The target is a TerB family tellurite resistance protein from Thiocapsa imhoffii, or possibly one domain of it. Its binding site spans helices and adjoining loops, mixing hydrophobic and charged side chains.

Target sequence: MAEIKTAAENSPEAILRVICLFIISDGEVNDAELQALDDLGVFERFGVDRDGFAAIFDGYCDDLIEHAGTARFVGLADPEWVDAILAPITDRVARRTLARMLLLLARSDGFFADAELMIYRQLLDRWSIEVDSLADPD

Starting binder, an 81-residue minibinder: KKKKREITDEEEKEILDELEDIYKELLEKKNLSEEEKEEFFEKASEIYKEYENKYRRKKGGGGDISLIKYIYVQILVLLSL

Modelled complex:
Amino acid sequence: MAEIKTAAENSPEAILRVICLFIISDGEVNDAELQALDDLGVFERFGVDRDGFAAIFDGYCDDLIEHAGTARFVGLADPEWVDAILAPITDRVARRTLARMLLLLARSDGFFADAELMIYRQLLDRWSIEVDSLADPD
Amino acid sequence: KKKKREITDEEEKEILDELEDIYKELLEKKNLSEEEKEEFFEKASEIYKEYENKYRRKKGGGGDISLIKYIYVQILVLLSL
């Protein structure tokens, strides 16, 4: 059986864990990254402050460390890990909102890593989103 | 059976220095073989495992993430690429 923890369906924690997946592949969570999340309205939208997000991120890191140990080192692009993070998000509007926010976040730090692109493509595929459609109304 | 205790600032710095050296070395390398990835993972995980087994987690005000945990996660991220 899979040992990867999942958050509650469509919960703020589940949504923020998707954001964690993406920003940690960028290499660093620092004051600039937290400010970018705040500027995009992430904290306000999901009703968390920086401490609340930090707690979710800390738990995400614990889960990642445990997964890496069990799987003998399997990375962020591992489909099993990505699937577990994405699976609790089932609401169509939430999925599309997240896809838009992640795209804006990737541009805001001025660096687009190959790992981020690989993860984003998995997200679009698993959620059946065509990137051109993200400009369309929900 | 040994009990976990609080880490001293000097002990924390030593652990951070070891992990940062691994992290910096990984940043410089390209196209690691699976064998090289395994070697880096073994080295880093042994350091982190010893830290986790020996020291109690710091009680951080404001929800800050341990720097040791953060650097270790960054090593895992680099190895996943």

All structures and outcomes here are computed, with no experiment behind them. Each round mutates the binder and is compared with the running best, initially the starting design.

## Round 1

In which direction do E38D and K69R shift affinity?

Prediction: Downward; affinity likely drops. In helix 3, arginine keeps the lysine's salt bridges to target D58 and D62 but loses its packing against target C61, perhaps fitting less snugly. In helix 2, D38 only grazes target R72. Either mutation could be responsible.

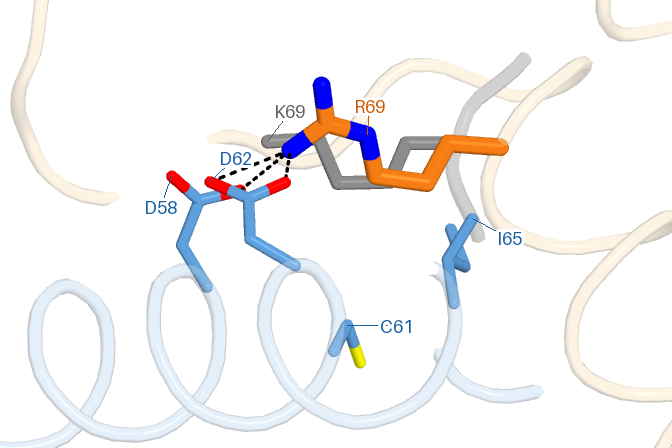
K69R near target D58, C61, D62 and I65, with the old side chain gray, the new one orange and target residues blue. The close-ups each come from a single predicted structure, whose polar contacts are dashed; only those that persist from model to model count as bonds in the text.

## Round 2

Would the binder bind better or worse after G62Y and L76V?

Prediction: Much worse, apparently. No reliable complex emerges. Binder G62 lies in a loop near target D51, and binder L76 rests on target I65 and A68. Tyrosine may crowd the loop, or valine may fall short of its partners.

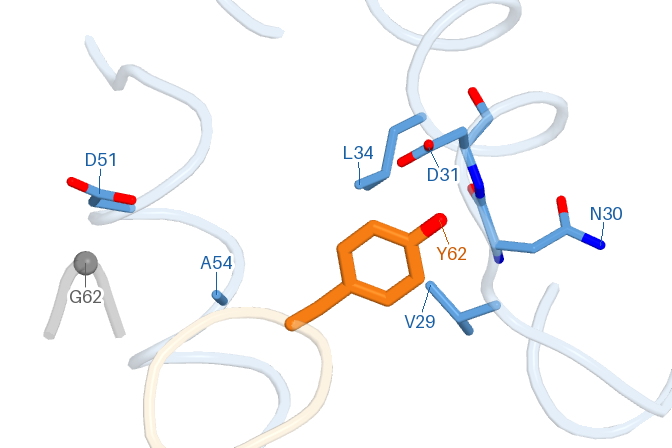
G62Y laid onto the earlier pose, near target L34, D51 and A54.

## Round 3

Do Y48Q and S80Q leave binding better or worse than the running best?

Prediction: Far worse. The model cannot place this variant with confidence. Binder Y48 covers target I65, while binder S80 sits against target F73 and G75. Glutamine could be too polar for the first spot or too long for the second.

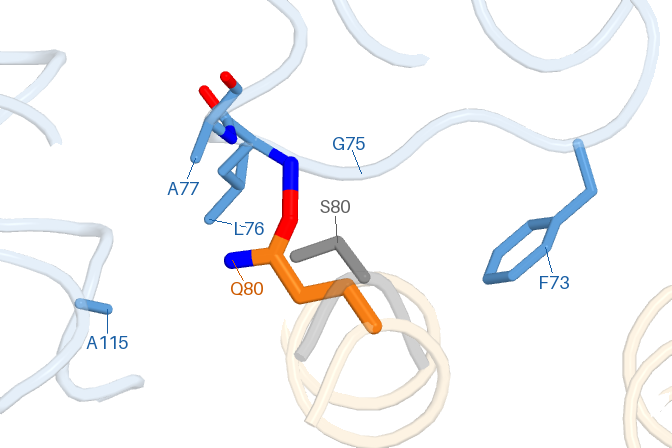
S80Q near target F73, G75 and L76.

## Round 4

Should E38M, Y48R and L76F go into affinity maturation?

Prediction: No; they seem to undermine binding severely. The pose is again uncertain. Binder E38 has no steady contact to lose, but the other mutations bring charge and bulk to residues covering target I65, plausibly disrupting hydrophobic packing.

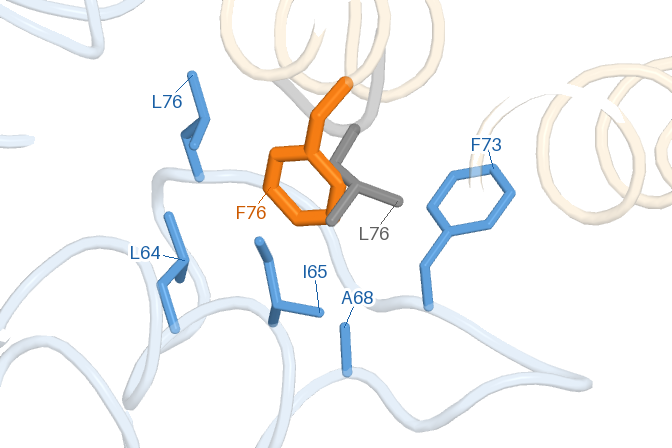
L76F near target I65, A68 and F73.

## Round 5

Which way does affinity move with F41Y and Y70L?

Prediction: Upward; affinity likely rises. Binder Y41 keeps the contact with target F73 but loses that with A68. Leucine gives up tyrosine's hydrogen bonds to the backbone of target G27, E28 and V29, yet still packs against V29 and F57, suggesting those bonds are dispensable. Binder E38 also reaches target F73, and the binder's G63 backbone bonds to target D51. Both mutations carry forward.

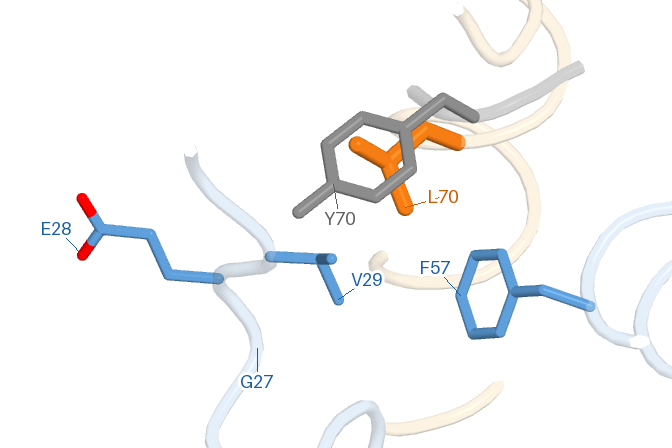
Y70L near target G27, E28, V29 and F57.

## Round 6

Would binding be better or worse after Y41W, R57M and I65Y?

Prediction: Neither; it should be similar. The larger tryptophan spreads across target A68, R72 and F73, while methionine forfeits the salt bridges to target D58 and D62. Binder Y65 meets target F57 as isoleucine did. Gains and losses may cancel, and the running best stands.

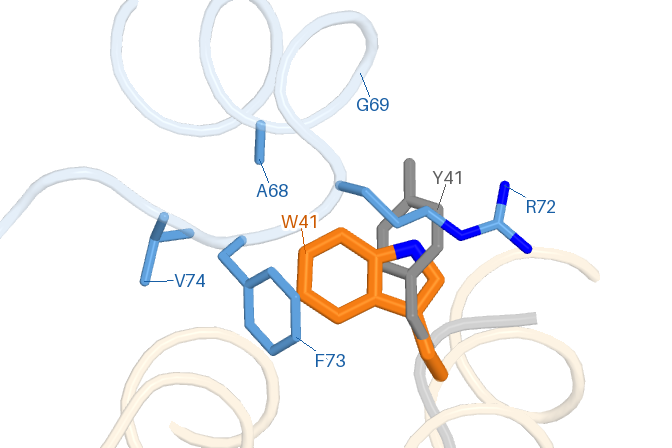
Y41W near target A68, R72 and F73.

## Round 7

Do E38G, L70E and V73I improve or weaken binding?

Prediction: They weaken it. Glycine removes the salt bridge that binder E38 now makes with target R72. Binder E70 trades hydrophobic packing for a negative charge beside target E28, probably a repulsive pairing. Binder I73 keeps valine's partners, target I24, C61 and I65.

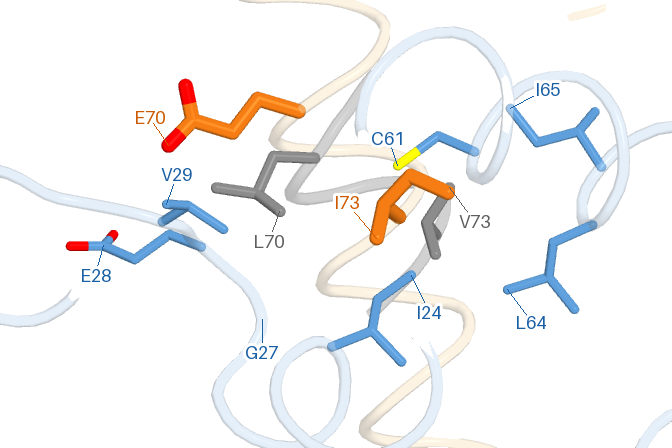
V73I and L70E near target I24, E28, V29, C61 and I65.

## Round 8

Are S66N, Y72F and L81Q worth keeping?

Prediction: Yes; they seem to boost binding, and all carry forward. Binder F72 sheds a hydroxyl and stays on target I65. Binder N66 brushes target D58, and terminal Q81 brushes target S25 instead of A115. Binder I65 and K69 add packing on target A54 and D62 respectively, though binder R57 loses its bridge to D62. No single cause stands out.

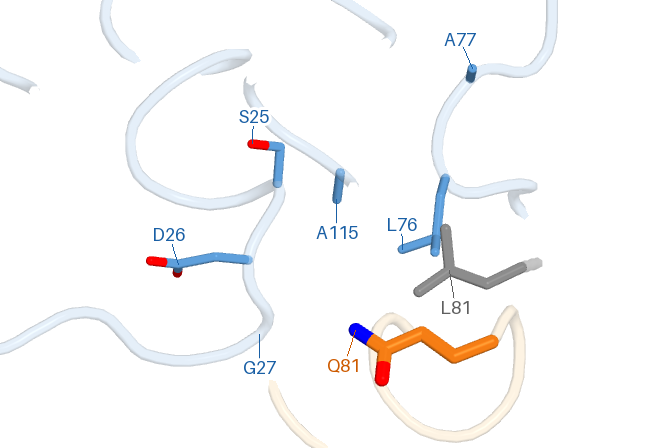
L81Q near target S25 and A115.

## Round 9

In which direction do Y41H, L70I and L76A shift affinity?

Prediction: Sharply downward; affinity likely falls. Binder H41 makes no lasting contact, and I70 keeps target F57 but loses V29. Alanine no longer reaches target I65 or A68. Thinner hydrophobic packing probably explains the drop.

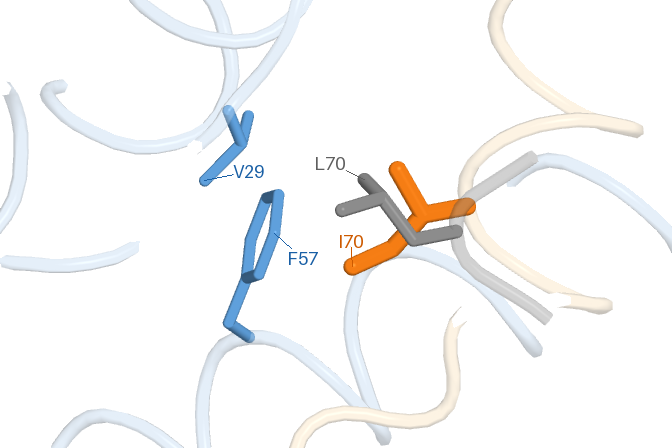
L70I near target V29 and F57.

## Round 10

Would the binder bind better or worse after G62T and Q74M?

Prediction: Neither; it should be similar. Threonine skims target D51 just as glycine does. Methionine lies more fully against target G27, E28 and V29 than glutamine, without evident benefit. Neither is kept.

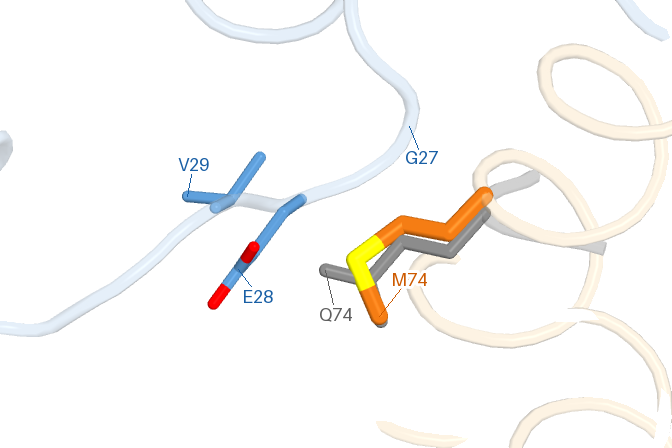
Q74M near target G27, E28 and V29.

## Round 11

How do G61S and S80A leave binding relative to the running best?

Prediction: Better. Binder position 61, in the loop, has no steady target contact either way. At position 80, packing shifts from target G75 to F73 and V74, and binder Y41 gains target R72. Small, nonpolar and helix-favoring, alanine plausibly suits this spot, although its effect is not isolated. Both carry forward.

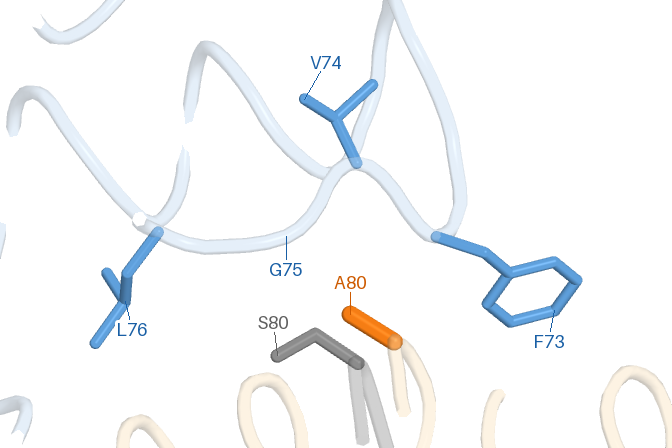
S80A near target F73, V74 and G75.

## Round 12

Should K1S, E35K and L76I go into affinity maturation?

Prediction: Optional; binding seems unaffected. Binder positions 1 and 35 stay clear of the target. Isoleucine, the same size as leucine, preserves the packing against target I65 and A68. The running best stands.

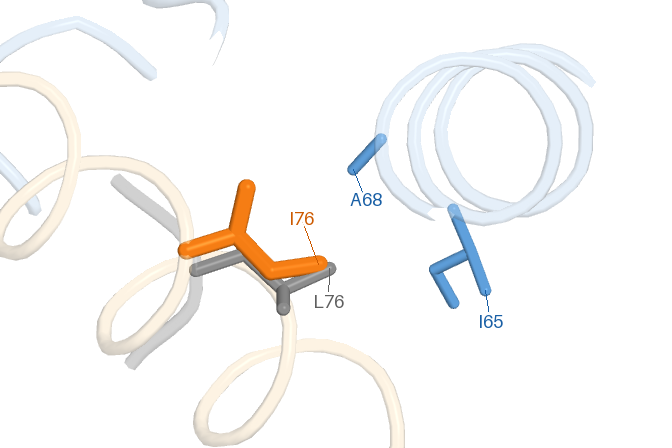
L76I near target I65 and A68.

## Round 13

Which way does affinity move with E38L and K69L?

Prediction: Steeply downward; affinity likely drops. Binder L38 cannot form a salt bridge with target R72. Binder L69 still touches target D58 and C61 but loses the bridges to D58 and D62. Binder R57 regains its bridge to target D62, apparently too little compensation.

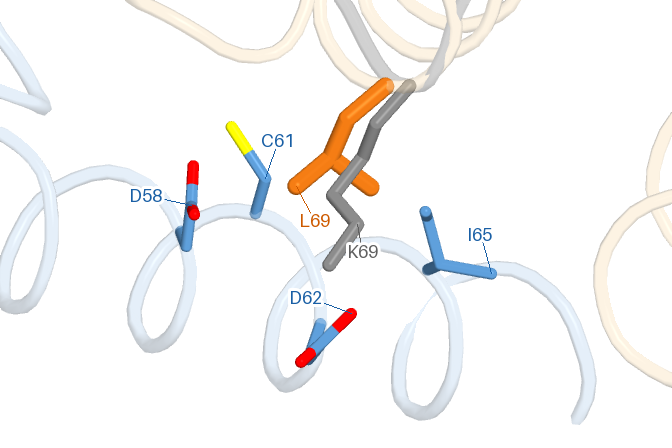
K69L near target D58, C61 and D62.

## Round 14

Would binding be better or worse after G63M and N66F?

Prediction: Worse, apparently. Both loop positions gain contacts: binder M63 with target N30, D31, L34 and F57, and binder F66 with target A54, F57 and D58. However, binder I65 loses target A54 and F57, and binder Y41 loses target R72. The newcomers may displace better packing.

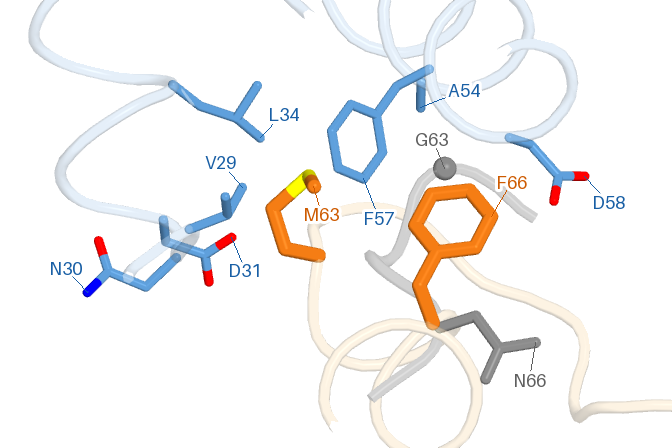
G63M and N66F near target L34, A54, F57 and D58, with the old binder laid onto the new pose.

## Round 15

Do E38S and E52P leave binding better or worse than the running best?

Prediction: Far worse. Serine loses the salt bridge to target R72, and binder Y41 loses its contact there too. Proline removes a negative charge near target D62, which ought to help, but it may distort binder helix 2.

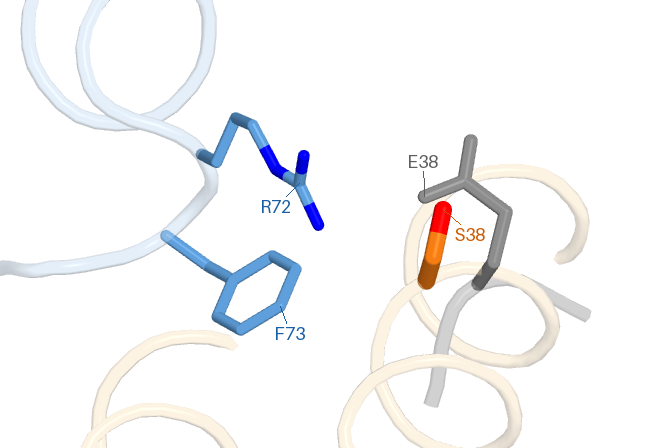
E38S near target R72 and F73.

## Round 16

Are K37W and K69Y worth keeping?

Prediction: No; they seem to undermine binding severely. No dependable pose results. Tryptophan replaces a lysine resting on target F73, while tyrosine removes the charge that pairs with target D58 and D62. Lost salt bridges and added bulk are both plausible causes.

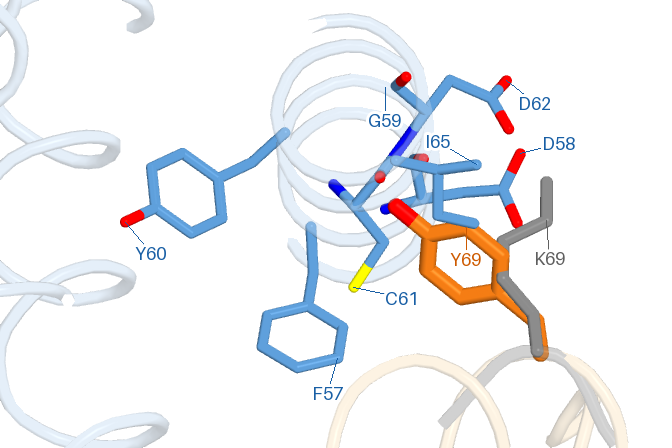
K69Y laid onto the earlier pose, near target D58, C61 and D62.

## What the target wants

The overall best comes from round 11 and carries F41Y, G61S, S66N, Y70L, Y72F, S80A and L81Q. Its interface is confidently modelled, and it is predicted to bind far better than the start.

Final binder: KKKKREITDEEEKEILDELEDIYKELLEKKNLSEEEKEEFYEKASEIYKEYENKYRRKKGSGGDINLIKLIFVQILVLLAQ

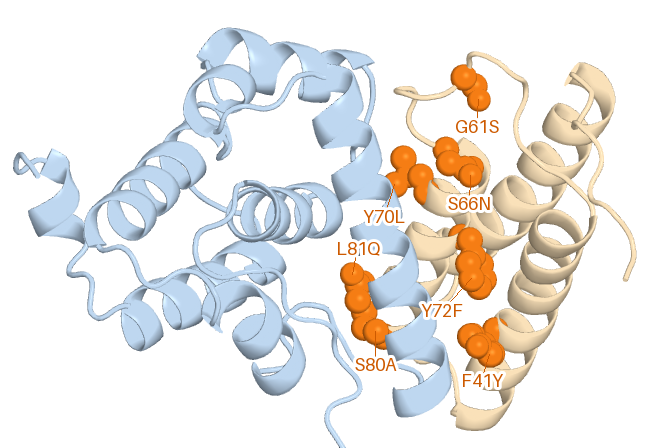
The final complex, with the target pale blue, the binder pale orange and side chains that differ from the start as orange spheres.

Every round changes several residues, so individual preferences are inferences. The predictions favor a hydrophobic face: binder Y48, F72, V73 and L76 around target I65, and binder I65 and L70 against target F57. Binder position 76 appears to want leucine or isoleucine. Beside target F73, they favor an aromatic such as tyrosine at binder position 41 and a small alanine at 80.

They also favor matched charges: binder K69 between target D58 and D62, and binder E38 beside target R72. Every variant replacing either is predicted to bind worse.

The predictions argue against an acid facing target E28, glutamine or arginine at binder position 48, bulky residues together at binder loop positions 63 and 66, and proline within helix 2.